# Substitutions in a minibinder against a CopG family protein

The target is a ribbon-helix-helix protein of the CopG family, from the Rhizobium/Agrobacterium group.

Target sequence: MHLAENDNAATLTLVTNEETVARYRALRKQLDVESDAELVDLALEARDHSSLRTAANATQTKMATSLSLTLPRETLATLAEERMRTGKSYEETIREALRMLASLALSEPAFTAIELAS

Starting binder, 92 residues: PSPRERERERERKRERREEKLLQVMVNYFGKMLVRDYKRYRERGEPFTREDLERWLRSEDVREQMEFMTGHNADRLEELIRKVRRIYEKLRR

Backbone model:
């Protein structure tokens, strides 16, 4: 984990898998979010409503891809509290939250086709 | 920025996040509706407005919607209204 700071935000660099980076990019586009913070905060909030059936599985994929996120202190504090509570790294917490948000937010091909045909 | 300006900005960010979360919920339940609509079509059965209302009242759907909206009646009604719009588009 690498942190670089200025004023009220820091850059968090995660070493993760390519699926997580692809999910991040797809979610950013699909949800039209303005910042890394908005997407991460959405993902963490959606996870908190996690009584839903989800596809949030542990992945055994090679962890070799970097994802850099510029996050405010409030979001970093949330991640730190989560790490203290669960023992999970920032990368693991964000990866799982993004997987869960993606399962909720990204359309199935059939659903997307119907919306476009409308 | 003044304390009042910071508070207004935090509120705007919270509202935007809540709107995005509603969008996520609509997508989730919309996908579920499309799946069930397709199952009816595969059986040669119409999925009527009565079927939709029964589906919206079903334990699986209604309890999830109430949980995801934090038991907030206004947000639940908004979610249901948007899911009904998806149904109307499916029928066309």
């Amino acid at each position: 984990m690498h942190l670089a700071e200025n004023d009220n935000a820091a850059t968090l660099t995660l070493v993760t898998n390519e699926e997580t980076v692809a999910r991040y990019r797809a979610l950013r586009k699909q949800l039209d979010v303005e910042s890394d913070a908005e997407l991460v905060d959405l993902a963490l909030e959606a996870r908190d409503h996690s009584s839903l059936r989800t596809a949030a599985n542990a992945t055994q994929t090679k962890m070799a891809t970097s994802l850099s996120l510029t996050l405010p202190r409030e979001t970093l504090a949330t991640l730190a509290e989560e790490r203290m509570r669960t023992g999970k790294s920032y990368e693991e917490t964000i990866r799982e939250a993004l997987r869960m948000l993606a399962s909720l937010a990204l359309s199935e091909p059939a659903f997307t086709a119907i919306e476009l045909a409308s | 920025p003044s304390p009042r300006e910071r508070e207004r900005e935090r509120e705007r960010k919270r509202e935007r996040r809540e709107e995005k979360l509603l969008q996520v919920m609509v997508n989730y339940f919309g996908k579920m509706l499309v799946r069930d609509y397709k199952r009816y079509r595969e059986r040669g059965e119409p999925f009527t407005r009565e079927d939709l209302e029964r589906w919206l009242r079903s334990e699986d759907v209604r309890e999830q919607m109430e949980f995801m909206t934090g038991h907030n009646a206004d947000r639940l009604e908004e979610l249901i209204r948007k899911v009904r719009r998806i149904y109307e588009k499916l029928r066309r």

All structures here, and all judgments of whether binding rises, falls or holds, are computed rather than measured.

## 1. R17Q and V24T

With R17Q and V24T in place, the binder is predicted to underperform the parent sequence badly. Both sit on helix 1, where R17 forms a salt bridge with target E45 and V24 nestles among target L31, L101, L104 and A105. Glutamine gives up the charge, and threonine brings a hydroxyl into a nonpolar patch. Either could be responsible, and the mutant has no reliable modelled pose to inspect.

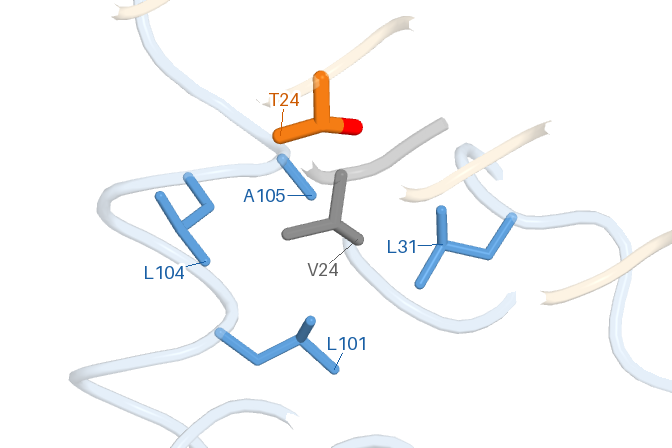
Close-up of V24T with target L31, L101, L104 and A105, showing the old side chain in gray, the new one in orange and target residues in blue. These views use one predicted model apiece and draw its polar contacts as dashes; only those that persist from model to model count as bonds in the text.

## 2. M68F

The M68F mutant looks like a step backward in predicted binding. M68, on helix 3, rests against target L104. Phenylalanine is also hydrophobic, but its rigid ring may fit less easily than a flexible methionine. The mutant's placement is uncertain, so this remains an inference.

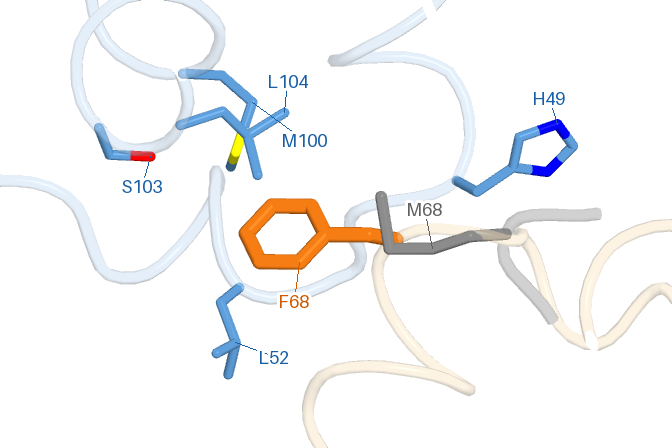
M68F with target H49, L52, M100, S103 and L104.

## 3. K31I and V34W

For the K31I and V34W mutant, the interface is predicted to bind far worse. On helix 1, K31 hydrogen-bonds to the backbone of target S103 and L106, while V34 touches target F111. Isoleucine's side chain cannot donate those bonds, and tryptophan adds considerable bulk. No dependable pose emerges, and the two effects cannot be separated here.

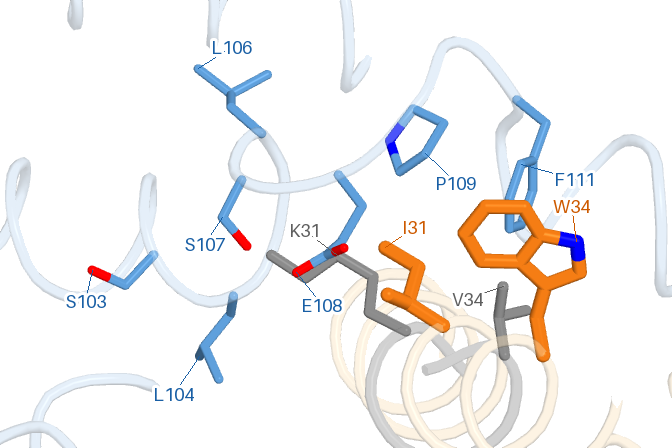
K31I and V34W with target residues including S103, L106 and F111.

## 4. K20Q and F67Y

K20Q and F67Y together yield a looser binder in the prediction, with no clear docking position. K20, on helix 1, hydrogen-bonds to the backbone of target L31 and D32; glutamine is shorter and uncharged. F67, on helix 3, lies against target H49 and S51, where tyrosine would have to fit an extra hydroxyl. Either change could explain the loss.

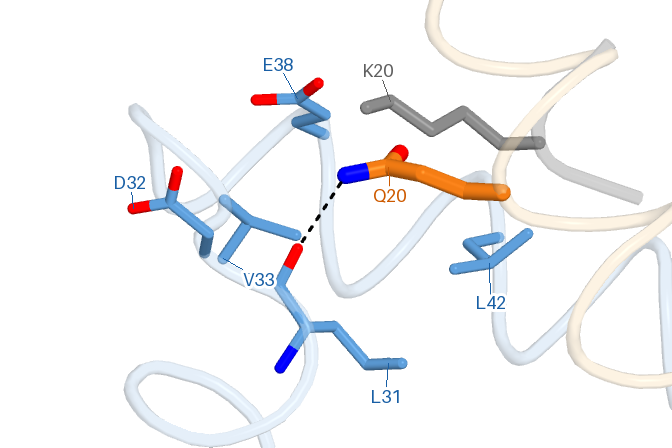
K20Q with target L31, D32, V33, E38 and L42.

## 5. R16K and M68T

R16K and M68T may render the binder less potent than the parent sequence. R16, on helix 1, forms salt bridges with target E34 and E38 and a hydrogen bond to the target's D32 backbone. Lysine keeps the charge but lacks arginine's broad bonding group, while threonine at 68 may fall short of target L104. The modelled complex is too uncertain to show which matters.

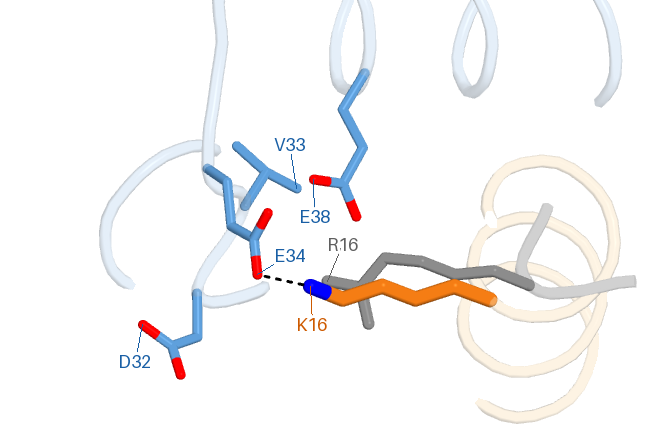
R16K with target D32, V33, E34 and E38.

## 6. K31L

The expectation is that K31L greatly weakens binding. The mutant finds no convincing pose. Leucine could mimic lysine's nonpolar contact with target F111, but it has no amino group to offer the backbone of target S103 and L106. Those hydrogen bonds are therefore probably important, which would also fit the result in mutant 3.

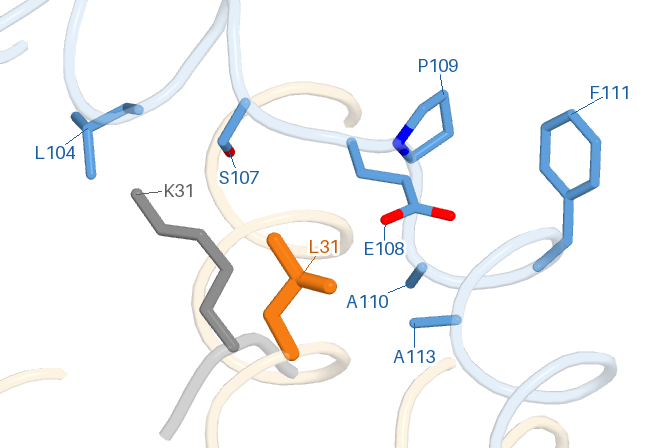
K31L with target residues including L104, S107, E108 and F111.

## 7. K89I

With K89I in place, the binder appears to fall behind the parent sequence in predicted affinity. K89, on helix 4, touches S118, the target's last residue. A long, charged side chain may suit this polar chain end better than a branched hydrocarbon. That light contact hardly explains the result, though, and the mutant's pose is unresolved.

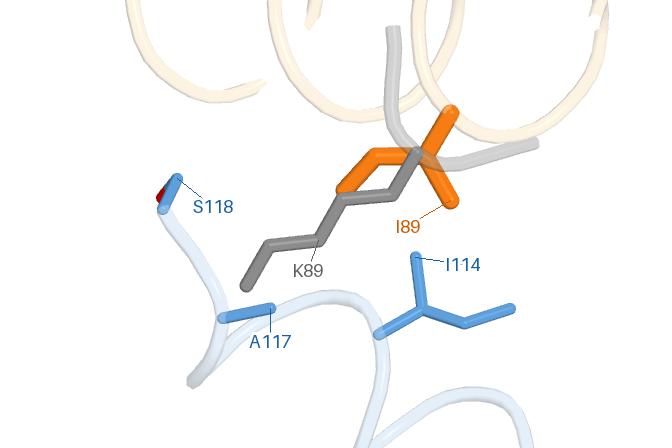
K89I with target I114, A117 and S118.

## 8. Y28T and Q64N

The Y28T and Q64N mutant looks like a long step backward in modelled binding. Y28 on helix 1 leans against target L104, and Q64 on helix 3 against target L52. Both substitutions shorten the side chain and could leave gaps beside these leucines. There is no trustworthy pose to confirm this, and neither change is tested alone.

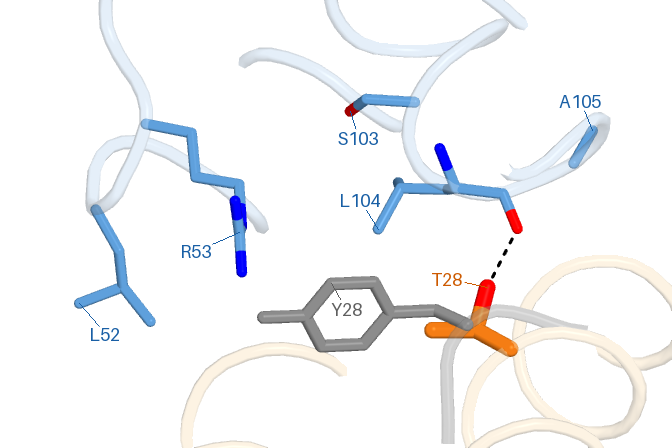
Y28T with target L52, R53, S103, L104 and A105.

## 9. Y28L and F67E

For the Y28L and F67E mutant, computed binding is far worse and the docking is uncertain. Leucine keeps position 28 hydrophobic but removes the ring beside target L104. Glutamate replaces the ring against target H49 and S51 with a negative charge, near the acidic target D48. Both large losses involving Y28 suggest its ring matters, although each comes with a second substitution.

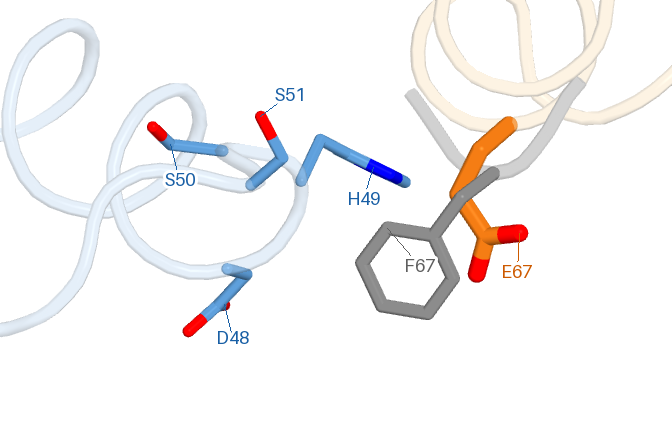
F67E with target D48, H49, S50 and S51.

## 10. Q23N

Q23N, applied to this binder, yields a looser predicted complex. Q23, on helix 1, only grazes target Q30 and L31, and the shorter asparagine brushes target I114 instead. Elsewhere, binder L90 gains contact with target F111, but binder N27 loses its hydrogen bonds to target A105 and S107, and binder R16 sits less snugly against target E34. The cost may come from a shift across the interface.

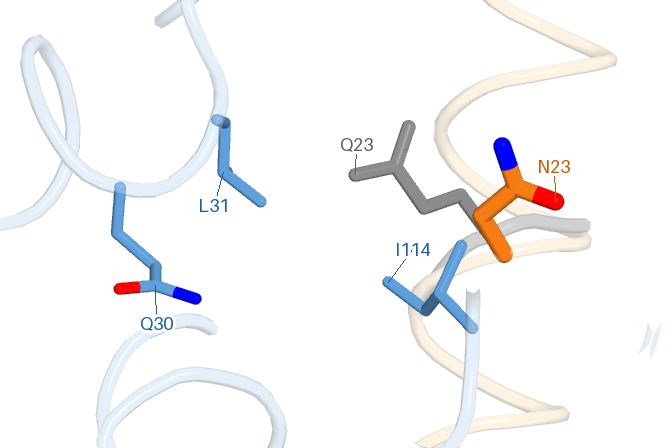
Q23N with target Q30, L31 and I114.

## 11. V24Y

V24Y is predicted to render the binder far less potent, and no settled pose is found. Valine fits among target L31, L101, L104 and A105, where a large ring with a hydroxyl probably has no room. Taken with the result in mutant 1, this suggests a site that wants something both small and nonpolar.

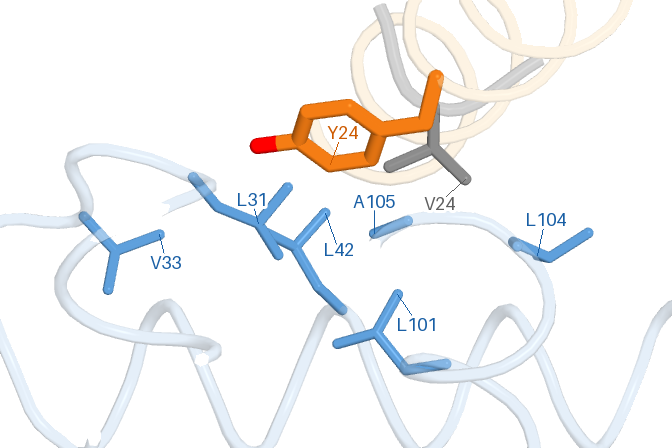
V24Y with target residues including L31, L101, L104 and A105.

## 12. K20Y

The prediction is that K20Y sharply weakens binding. Lysine runs alongside target E38 and L42 to reach the backbone of target L31 and D32. Tyrosine, like the glutamine tried earlier, can donate a hydrogen bond but lacks lysine's charge and shape. Poor fit to that backbone is a plausible cause, though the mutant cannot be placed reliably.

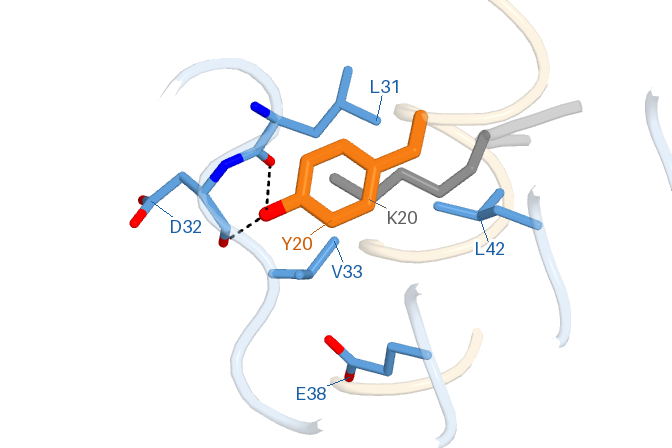
K20Y with target L31, D32, V33, E38 and L42.

## 13. N27L

With N27L in place, the binder is predicted to outbind the parent sequence. N27, on helix 1, hydrogen-bonds to target S107 and the backbone of target L104 and A105, and touches target F111. Leucine gives these up and settles against target Q30 and A105. Binder K89 also gains contact and a backbone hydrogen bond with target L116, while binder I86 leaves target F111.

Hydrogen bonds at an interface must repay the cost of displacing water, so burying a nonpolar side chain may be the better bargain here. This mutant becomes the parent sequence.

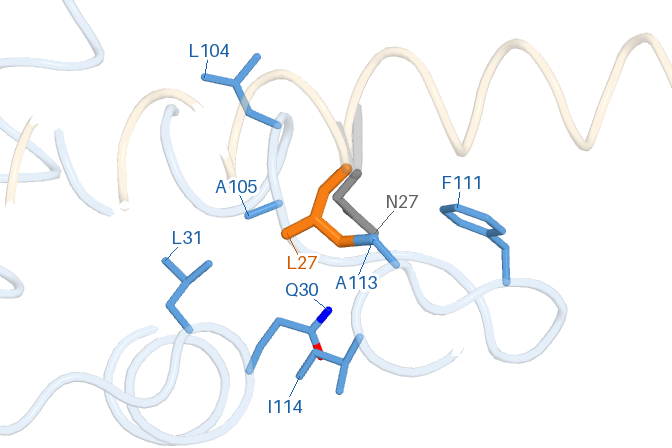
N27L with target residues including Q30, L104, A105 and F111.

## 14. K13H

The K13H mutant looks like a wash in predicted binding. Neither lysine nor histidine at this helix 1 position keeps a lasting contact with the target, which probably explains the indifference. The parent sequence retains K13.

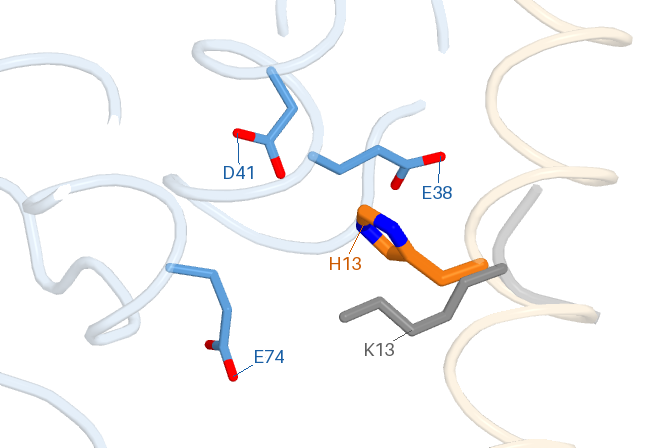
K13H with target E38, D41 and E74.

## 15. K20R and I86F

For the K20R and I86F mutant, the interface is expected to bind far worse. In the parent sequence, K20 hydrogen-bonds to the backbone of target L31 and touches target L42, while I86, on helix 4, makes no stable contact. Arginine keeps the charge, but its wider tip may not fit. Phenylalanine could instead crowd neighbouring residues. With no credible pose, the cause stays open.

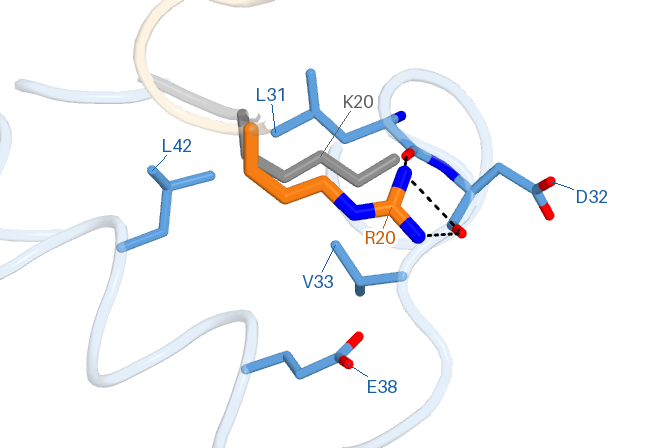
K20R with target L31, D32, V33, E38 and L42.

## 16. G30L

G30L yields a much looser binder in the prediction. G30, on helix 1, just skims target F111. Having no side chain, glycine may leave room that the target's ring needs and that leucine would fill. The mutant's pose is too doubtful to confirm a clash.

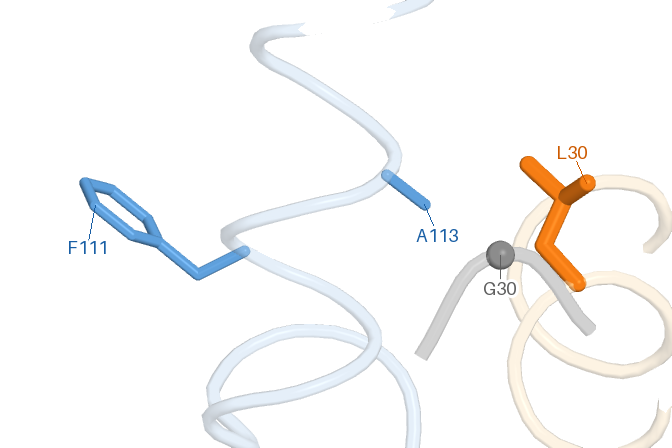
G30L with target F111 and A113.

## 17. V34Y and G70V

V34Y and G70V are predicted to render the binder far more potent than the parent sequence. Where V34 touches only target F111, tyrosine also reaches target E108 and I114. Position 70, in a loop, goes from no steady contact to a faint one with target H49. Elsewhere, binder K38 gains a salt bridge with target E108, I86 returns to target F111, and K89 trades target L116 for I114.

The broader cover from tyrosine is a plausible explanation, but the substitutions are not tested separately. The loss with tryptophan at 34 in mutant 3 may thus owe more to K31I. Both substitutions are carried forward.

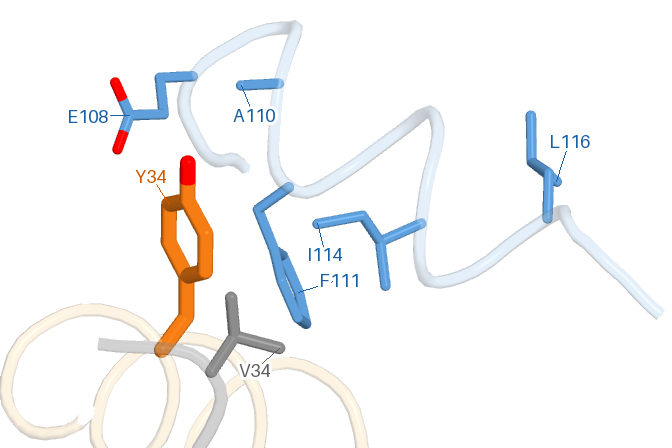
V34Y with target E108, A110, F111, I114 and L116.

## The final design

The best design carries N27L, V34Y and G70V. Its interface is modelled with confidence, and it is predicted to bind far better than the starting binder.

Final sequence: PSPRERERERERKRERREEKLLQVMVLYFGKMLYRDYKRYRERGEPFTREDLERWLRSEDVREQMEFMTVHNADRLEELIRKVRRIYEKLRR

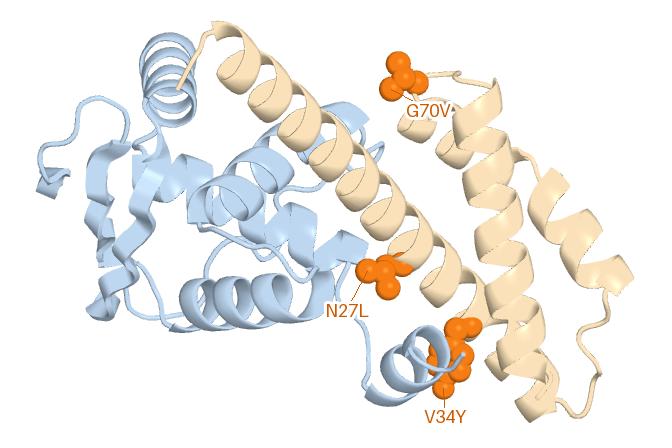
The whole final complex, with the target in pale blue, the binder in pale orange and the side chains that differ from the start as orange spheres.

## What this target wants

The predictions favor a binder whose helix 1 matches the target's changing chemistry along its length. At one end, R16 and R17 pair with the acidic target residues E34, E38, D41 and E45. In the middle, L21 meets target L42 and A46, a small nonpolar V24 fits among the target's leucines, L27 lies against target A105, and Y28 covers target L52 and L104. On either side, lysines at 20 and 31 bond to the target's backbone.

Around target F111 and I114, the predictions favor leaving space at binder position 30 and supplying cover from Y34, I86 and L90, with K38 pairing with target E108. Binder F67 and M68 hold the region around target H49, and K89 meets the target's tail. The support for Y34, V70, R16, R17, Y28 and F67 comes from contacts and paired substitutions, so their individual worth is less certain.

The predictions argue against bulk at 24 or 30, replacing the lysine at 20, nonpolar replacements at 31 or 89, shortening Q23, and a ring at 68.